Student: The target is a DUF3060 domain-containing protein from Mycobacteriaceae, possibly just one domain of it: MKWTTVGAALLCFAAGMAGGLAGGAPSAHAVPGDIHVYGVHETRTLDCNGGTLFINGVNNTVHAMGNCWAVTMQGSQNTVIAETIVNDVTVYGYDQTVYYHNGDPLLFDRGRELGMTNRLQRVAA

The starting binder is an antibody Fv: VH: QVQLQESGPGLVKPSQTLSLTCSFSGFSLSTSGELVGWIRQPSGKGLEWLAHIYYNDKKFYNPSLKSRLTISKDTSKNQVSLKITSVTAADTAVYFCAHGDTVAVAFAYWGQGTLVTVSS VL: DIQMTQSTSSLSASVGDRVTITCRASQSIILDLNWYQQKPGKAVKLLIRYTSKLHSGVPSRFSGSGSGTDYTLTISSLQQEDFATYFCQQYFSRLYTFGQGTKLEIK

Structure prediction before any mutation:
Amino acid sequence: MKWTTVGAALLCFAAGMAGGLAGGAPSAHAVPGDIHVYGVHETRTLDCNGGTLFINGVNNTVHAMGNCWAVTMQGSQNTVIAETIVNDVTVYGYDQTVYYHNGDPLLFDRGRELGMTNRLQRVAA
Amino acid sequence: QVQLQESGPGLVKPSQTLSLTCSFSGFSLSTSGELVGWIRQPSGKGLEWLAHIYYNDKKFYNPSLKSRLTISKDTSKNQVSLKITSVTAADTAVYFCAHGDTVAVAFAYWGQGTLVTVSS
Amino acid sequence: DIQMTQSTSSLSASVGDRVTITCRASQSIILDLNWYQQKPGKAVKLLIRYTSKLHSGVPSRFSGSGSGTDYTLTISSLQQEDFATYFCQQYFSRLYTFGQGTKLEIK
Repeated sequence: MKWTTVGAALLCFAAGMAGGLAGGAPSAHAVPGDIHVYGVHETRTLDCNGGTLFINGVNNTVHAMGNCWAVTMQGSQNTVIAETIVNDVTVYGYDQTVYYHNGDPLLFDRGRELGMTNRLQRVAA
Repeated sequence: QVQLQESGPGLVKPSQTLSLTCSFSGFSLSTSGELVGWIRQPSGKGLEWLAHIYYNDKKFYNPSLKSRLTISKDTSKNQVSLKITSVTAADTAVYFCAHGDTVAVAFAYWGQGTLVTVSS
Repeated sequence: DIQMTQSTSSLSASVGDRVTITCRASQSIILDLNWYQQKPGKAVKLLIRYTSKLHSGVPSRFSGSGSGTDYTLTISSLQQEDFATYFCQQYFSRLYTFGQGTKLEIK
């Protein structure tokens, strides 16, 4: 299985979070706590670190460690397995899977309004 | 029948905290999927979403105002409150509360609104 | 932050006309768009949710369509009671934004 494209997500820097950047210039690469995954057939392990995980690709698998504030998925056939999702999950497209061990997030399955099948559920650890 | 009614102070001085209460009937925030939100409209201008709160206490805030906003609910009283700190004349508006749910993700029922004027 | 633009702030039409009001998003919102009607002194009304789904009790002369960044509200045969201000609102980002409104006036 080959990665053809890796999203631009994690070259972005965290700004205004840990560095004491009162009024400092933000990095042009990231909002603190957000992670972007773009790809095809990639498998990744990452730490959400309290941020939001954005996935837009095809047939990717992401193991999300730590506390994810939220997960937002576009594309198709992607899978997220998260330790904790705190606030919400929003899924567009079809054949998307979000499994999480902890949390009580709001679940928004936007593909269902188009007759698409997605799997958003809490699973045993 | 869903009904919502806003109450507020009418007049608030600059730098003070504006407190608003939405009292509602015809639904409960103990019921899965339900939400109440706050929207404001300055005179002659458009609508601006401020915040909303879900049955399970999850909250969403307008990011341009987030540092000044606090939304909370009292499920037993069928009330939702909004506080806005450090008000200025720019906070003068009609304030609406509205009801929606996670299925429709839309504000289906609105209160009539309450005018708040920030003036010295 | 997703900005919603209603390029026409005011629009005049006669009873019986077909009226189209447009709304453009600064990025794709994947059909996550609602339409509201506001009349002076009245509660705001939801007309359409999810681009094209008519809210209960809304007359069938109202319809919505669109995709990507471009969305429209259509009134197929304008009635006297339809003059009002119409707002689009996106919910794709979980951080809602409204268009600035289009005021529909009767000639």

What site does it cover?

Tutor: Mainly a stretch of strands bearing Asp88, Tyr92, Leu106 and Phe108, with Arg110 in a loop and Glu113 in a helix. Unprefixed residues are the target's; H: and L: mark the binder's heavy and light chains, each numbered sequentially. Every structure and binding outcome here is computed, not measured.

Student: Does the H:F60D variant gain or lose affinity relative to the start?

Tutor: It is predicted to lose affinity. H:Phe60, in CDR-H2, rests against Asp88 and Leu106, while the aspartate variant has no reliable pose. A negative charge probably suits neither an acidic neighbor nor a hydrophobic one.

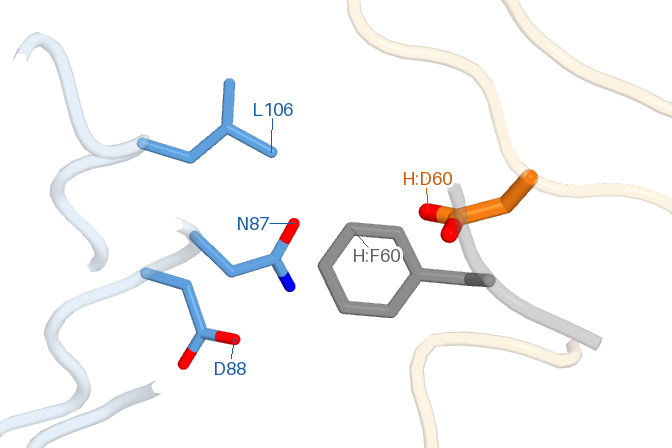
H:F60D beside target Asn87, Asp88 and Leu106, with the old side chain gray, the new one orange and target residues blue. Here and below, any dashes link polar atoms that lie close in one sampled model; the text counts only contacts that most of the models share.

Student: Does binding go down after L:D32R?

Tutor: Yes, predicted binding falls. L:Asp32, in CDR-L1, forms a salt bridge with Arg110 and both touches and hydrogen-bonds to Tyr92. Arginine cannot be placed confidently, but reversing the charge would remove that bridge.

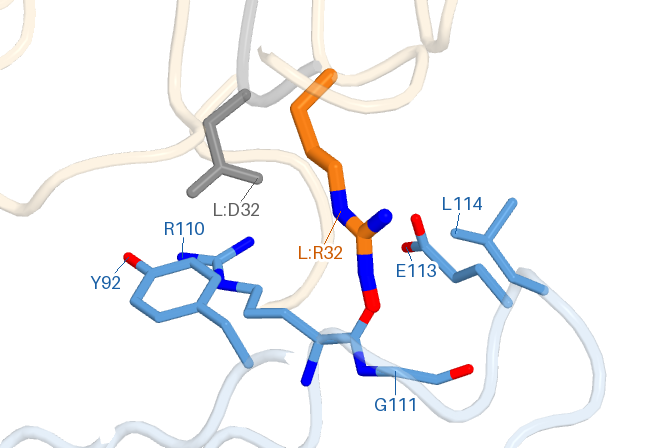
L:D32R with target Tyr92, Arg110, Glu113 and Leu114.

Student: Where does L:K53L land relative to the running best?

Tutor: Above it in the predictions, so the swap is kept. Lysine and leucine at this CDR-L2 position both only graze Glu113. The pose shifts, but the contacts don't explain the gain.

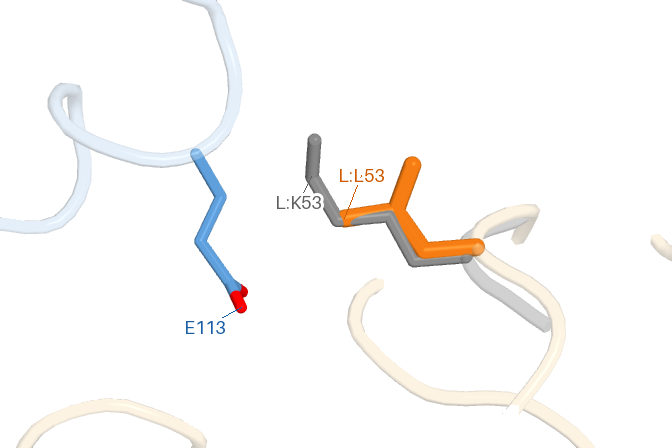
L:K53L near target Glu113, with the old binder laid onto the new pose.

Student: Does the binder attach better after H:Y54H?

Tutor: No, it is expected to attach far less well. H:Tyr54, in CDR-H2, lies against Leu106 and Phe108. Histidine yields no trustworthy pose; its smaller, more polar ring may cover this hydrophobic patch poorly.

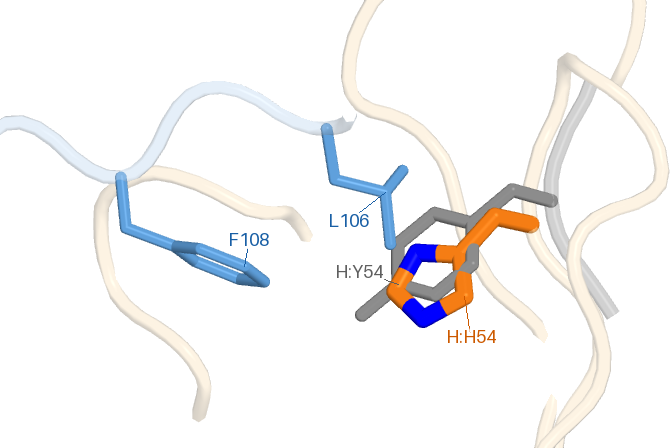
H:Y54H with target Leu106 and Phe108.

Student: Does H:N56L/L:Y50N gain or lose affinity?

Tutor: Neither, by prediction, and the pair is not kept. In CDR-H2, H:Asn56 hydrogen-bonds to the backbone of Asp104, whereas leucine packs against that residue. In CDR-L2, L:Tyr50 leans on Leu114, which asparagine hardly reaches. The pose also moves. The swaps might offset each other or each matter little.

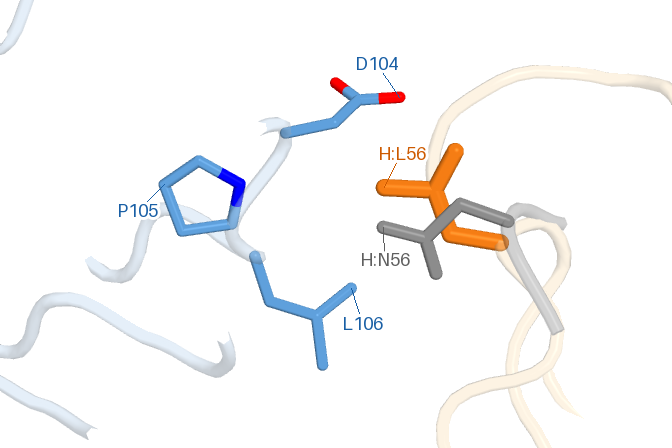
H:N56L with target Asp104, Pro105 and Leu106.

Student: Does binding drop with L:D32Q?

Tutor: Yes, computed binding drops steeply, and the pose is uncertain. Glutamine can hydrogen-bond, but it is longer than aspartate and has no charge to pair with Arg110. Losing that pairing plausibly hurts both glutamine and arginine here, though it doesn't explain why glutamine costs more.

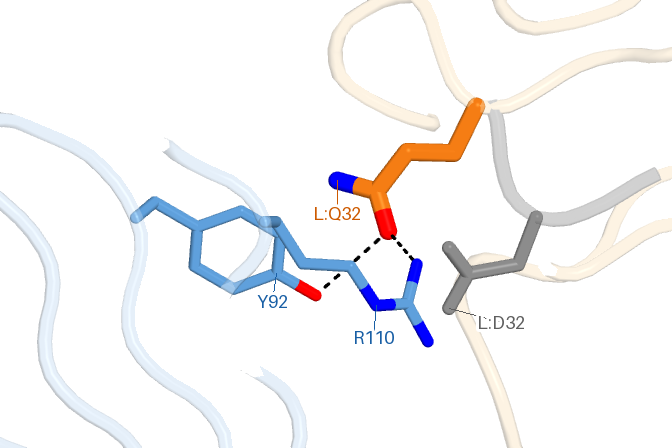
L:D32Q with target Tyr92 and Arg110.

Student: Where does H:Y54M land?

Tutor: Far below the running best in predicted binding, with no dependable pose. Methionine is hydrophobic but flexible, which suggests that Leu106 and Phe108 favor tyrosine's broad, rigid ring over greasiness alone.

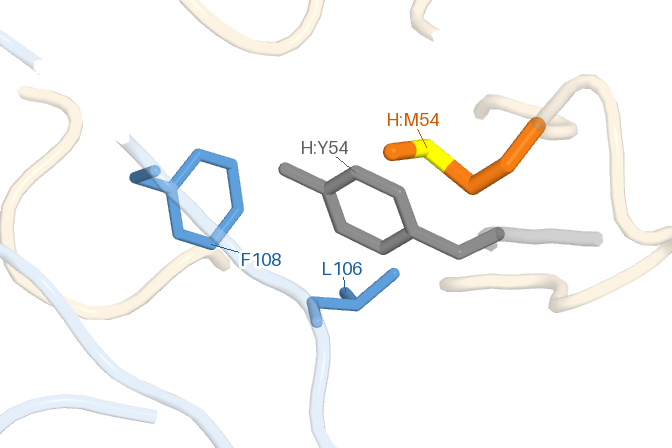
H:Y54M with target Leu106 and Phe108.

Student: Is attachment better with L:D32Y/L:L53I?

Tutor: No, modelled attachment is much weaker, and neither new side chain can be placed reliably. L:Leu53 only brushes Glu113, while L:Asp32 holds Tyr92 and Arg110. Given the other L:Asp32 swaps, losing the aspartate is the likelier cause, but this pair doesn't separate the two.

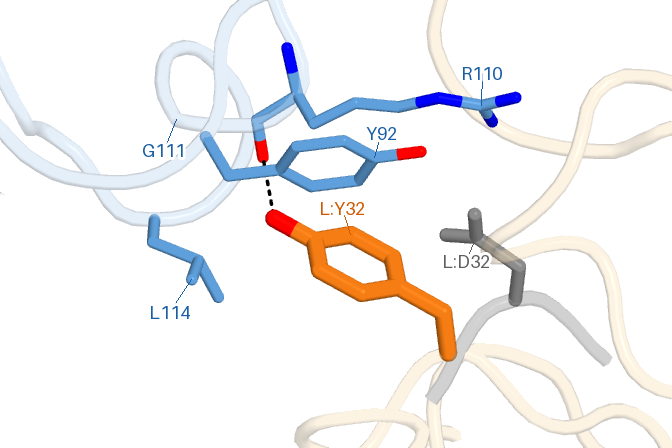
L:D32Y with target Tyr92, Arg110 and Leu114.

Student: Does H:A104R lose or gain affinity?

Tutor: It gains predicted affinity and joins L:K53L in the running best. H:Ala104, in CDR-H3, scarcely reaches Glu113; arginine packs against it in a shifted pose. Longer reach and opposite charge may both help, although no salt bridge is seen.

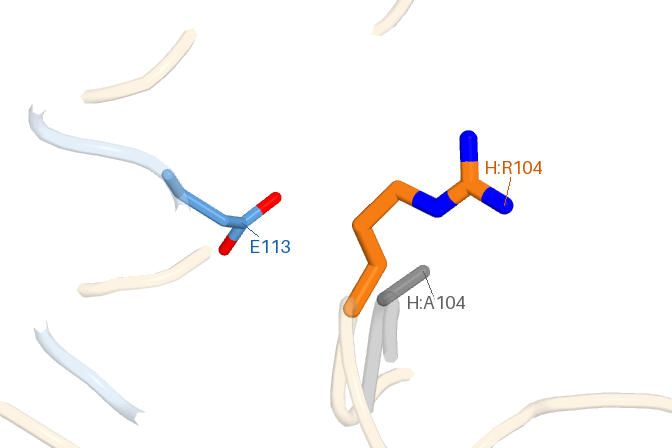
H:A104R with target Glu113.

Student: Does binding go down after L:I30L?

Tutor: No, it is predicted to rise, and the swap is carried forward. Both side chains at this CDR-L1 position sit against Gln74 and Tyr92. Leucine's different branching may fit more comfortably, but the unchanged contacts leave the reason open.

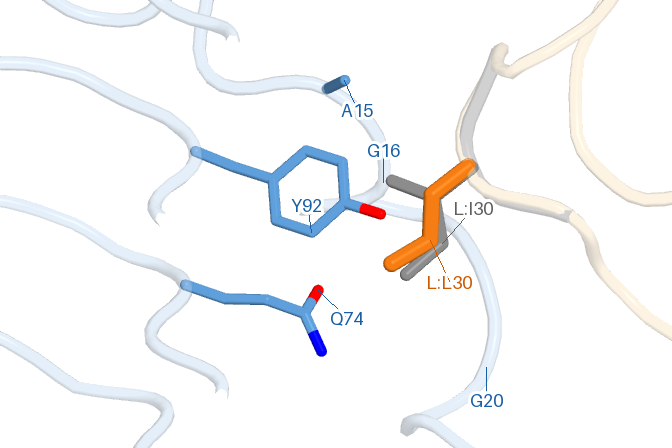
L:I30L near target Gln74 and Tyr92, with the old binder laid onto the new pose.

Student: Where does H:Y54G stand against the running best?

Tutor: Far below it, as computed. Glycine loses Phe108 and only skims Leu106. The pose shifts, bringing H:Leu35, H:Tyr55 and H:Asn56 against Leu106. Meanwhile H:Asn56 loses its hydrogen bond to Asp104, H:Lys58 leaves Pro105, and H:Val103 leaves Arg112. The new contacts apparently cannot make up for the ring and those losses.

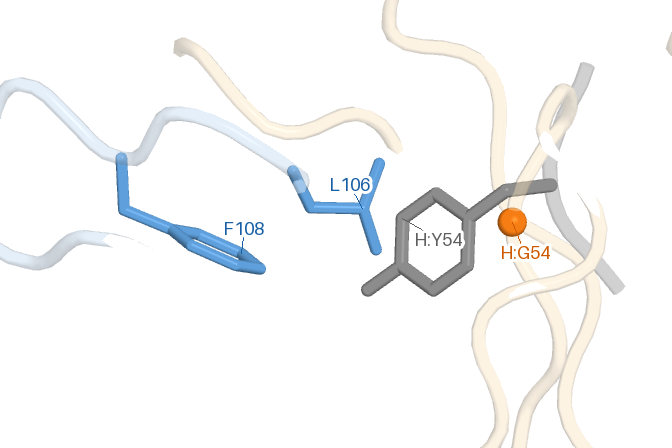
H:Y54G with target Leu106 and Phe108.

Student: Does H:Y55M make the binder attach better?

Tutor: No, predicted attachment is far poorer, with no convincing pose. H:Tyr55, in CDR-H2, has only glancing contact with Asp104, Pro105 and Leu106 in the running best, too little to explain the loss. Its ring might help shape the binder's loop.

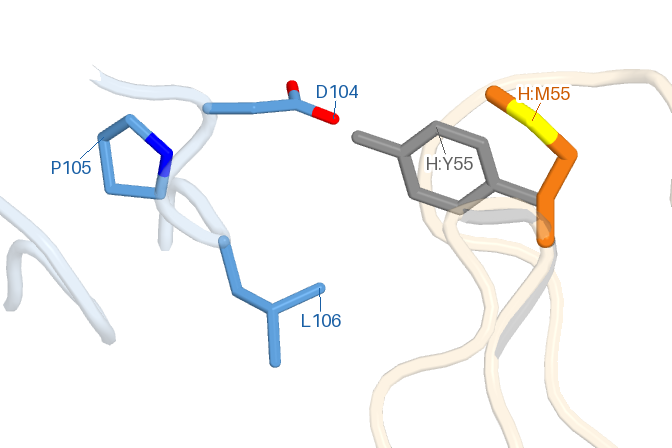
H:Y55M near target Asp104, Pro105 and Leu106, with the variant laid onto the earlier design's pose.

Student: Is affinity gained or lost with H:T102W?

Tutor: A large loss is predicted. H:Thr102, in CDR-H3, nestles against Phe108. The tryptophan variant has no reliable pose; perhaps its double ring is too bulky for the space threonine fills.

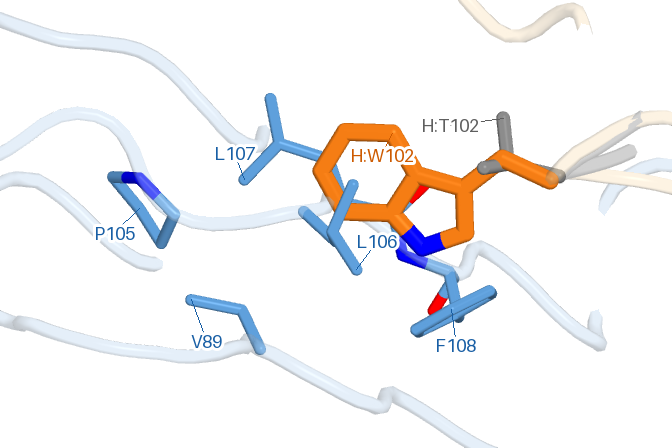
H:T102W near target Leu106, Leu107 and Phe108, with the variant laid onto the earlier design's pose.

Student: Does binding fall after L:Y50T?

Tutor: Yes, modelled binding falls. L:Tyr50 now lies against Arg110 and Leu114, while threonine just brushes Leu114. H:Val103 gains contact with Glu113, but H:Asn56 loses its hydrogen bond to Asp104. Lost ring packing may contribute, yet the earlier pair containing L:Y50N comes out level, so the ring's value may depend on its surroundings.

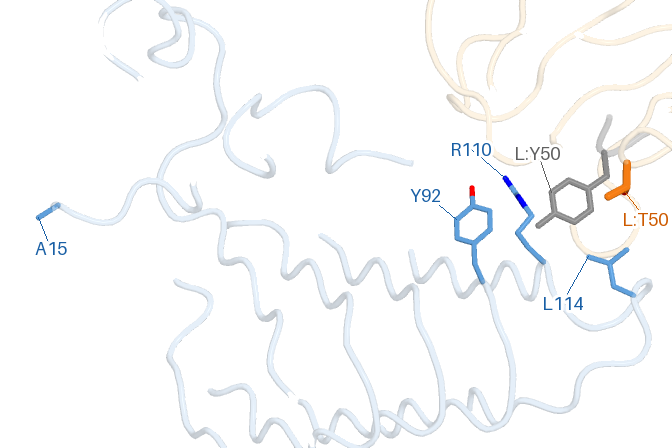
L:Y50T with target Tyr92, Arg110 and Leu114.

Student: Where does L:R49H/L:Y91S land?

Tutor: Above the running best in predicted binding, so both swaps stay. Framework residue L:Arg49 forms a salt bridge with Glu113; histidine instead hydrogen-bonds to it and packs against it. In CDR-L3, L:Tyr91 has packing and a backbone hydrogen bond with Arg110, whereas serine makes no steady target contact.

As the pose shifts, CDR-H3 takes up Arg110: H:Val103 makes a backbone hydrogen bond to it and also contacts Glu113, while H:Val105 packs against Arg110. The smaller side chains may leave room for this, but neither swap can be credited alone.

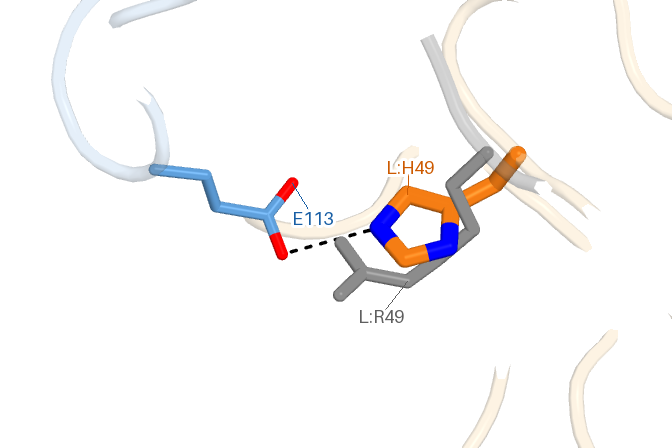
L:R49H with target Glu113.

Student: Which design is best overall?

Tutor: The one carrying H:A104R/L:I30L/L:R49H/L:K53L/L:Y91S. It is predicted to bind far better than the start, with a confidently modelled interface: VH: QVQLQESGPGLVKPSQTLSLTCSFSGFSLSTSGELVGWIRQPSGKGLEWLAHIYYNDKKFYNPSLKSRLTISKDTSKNQVSLKITSVTAADTAVYFCAHGDTVRVAFAYWGQGTLVTVSS VL: DIQMTQSTSSLSASVGDRVTITCRASQSILLDLNWYQQKPGKAVKLLIHYTSLLHSGVPSRFSGSGSGTDYTLTISSLQQEDFATYFCQQSFSRLYTFGQGTKLEIK

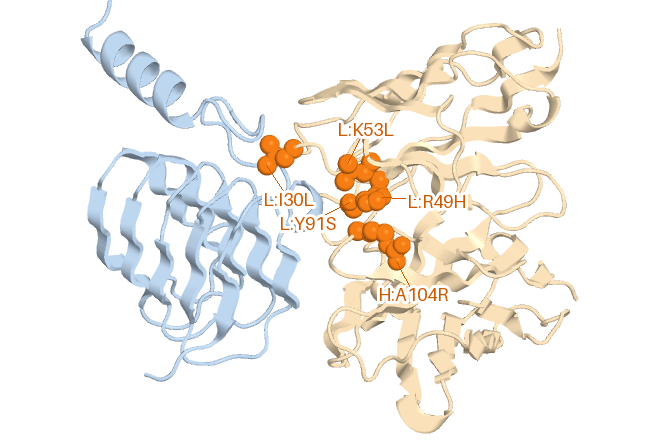
The final complex, with the target pale blue, the binder pale orange and side chains that differ from the start as orange spheres.

Student: So what does this target want from a binder?

Tutor: On the strands, the predictions favor aromatic cover: H:Tyr54 over Leu106 and Phe108, and H:Phe60 on Leu106, with compact H:Thr102 beside Phe108. They favor a short acid, L:Asp32, linking Arg110 and Tyr92, with hydrophobic L:Leu30 and L:Phe92 also against Tyr92.

Toward the helix, they favor L:His49 together with small L:Ser91, the CDR-H3 valines at Arg110, and L:Leu53, which ends up against Glu113 and Leu114. H:Arg104 is favored too, though its Glu113 contact is not evident in the final model. That model also pairs L:Arg94 with Asp88 and has H:Asn56 and H:Lys58 hydrogen-bonding to the target's loop backbone.

The predictions argue against replacing H:Tyr54, H:Tyr55 or L:Asp32, and against an acid in place of H:Phe60, a bulky ring in place of H:Thr102, or threonine in place of L:Tyr50.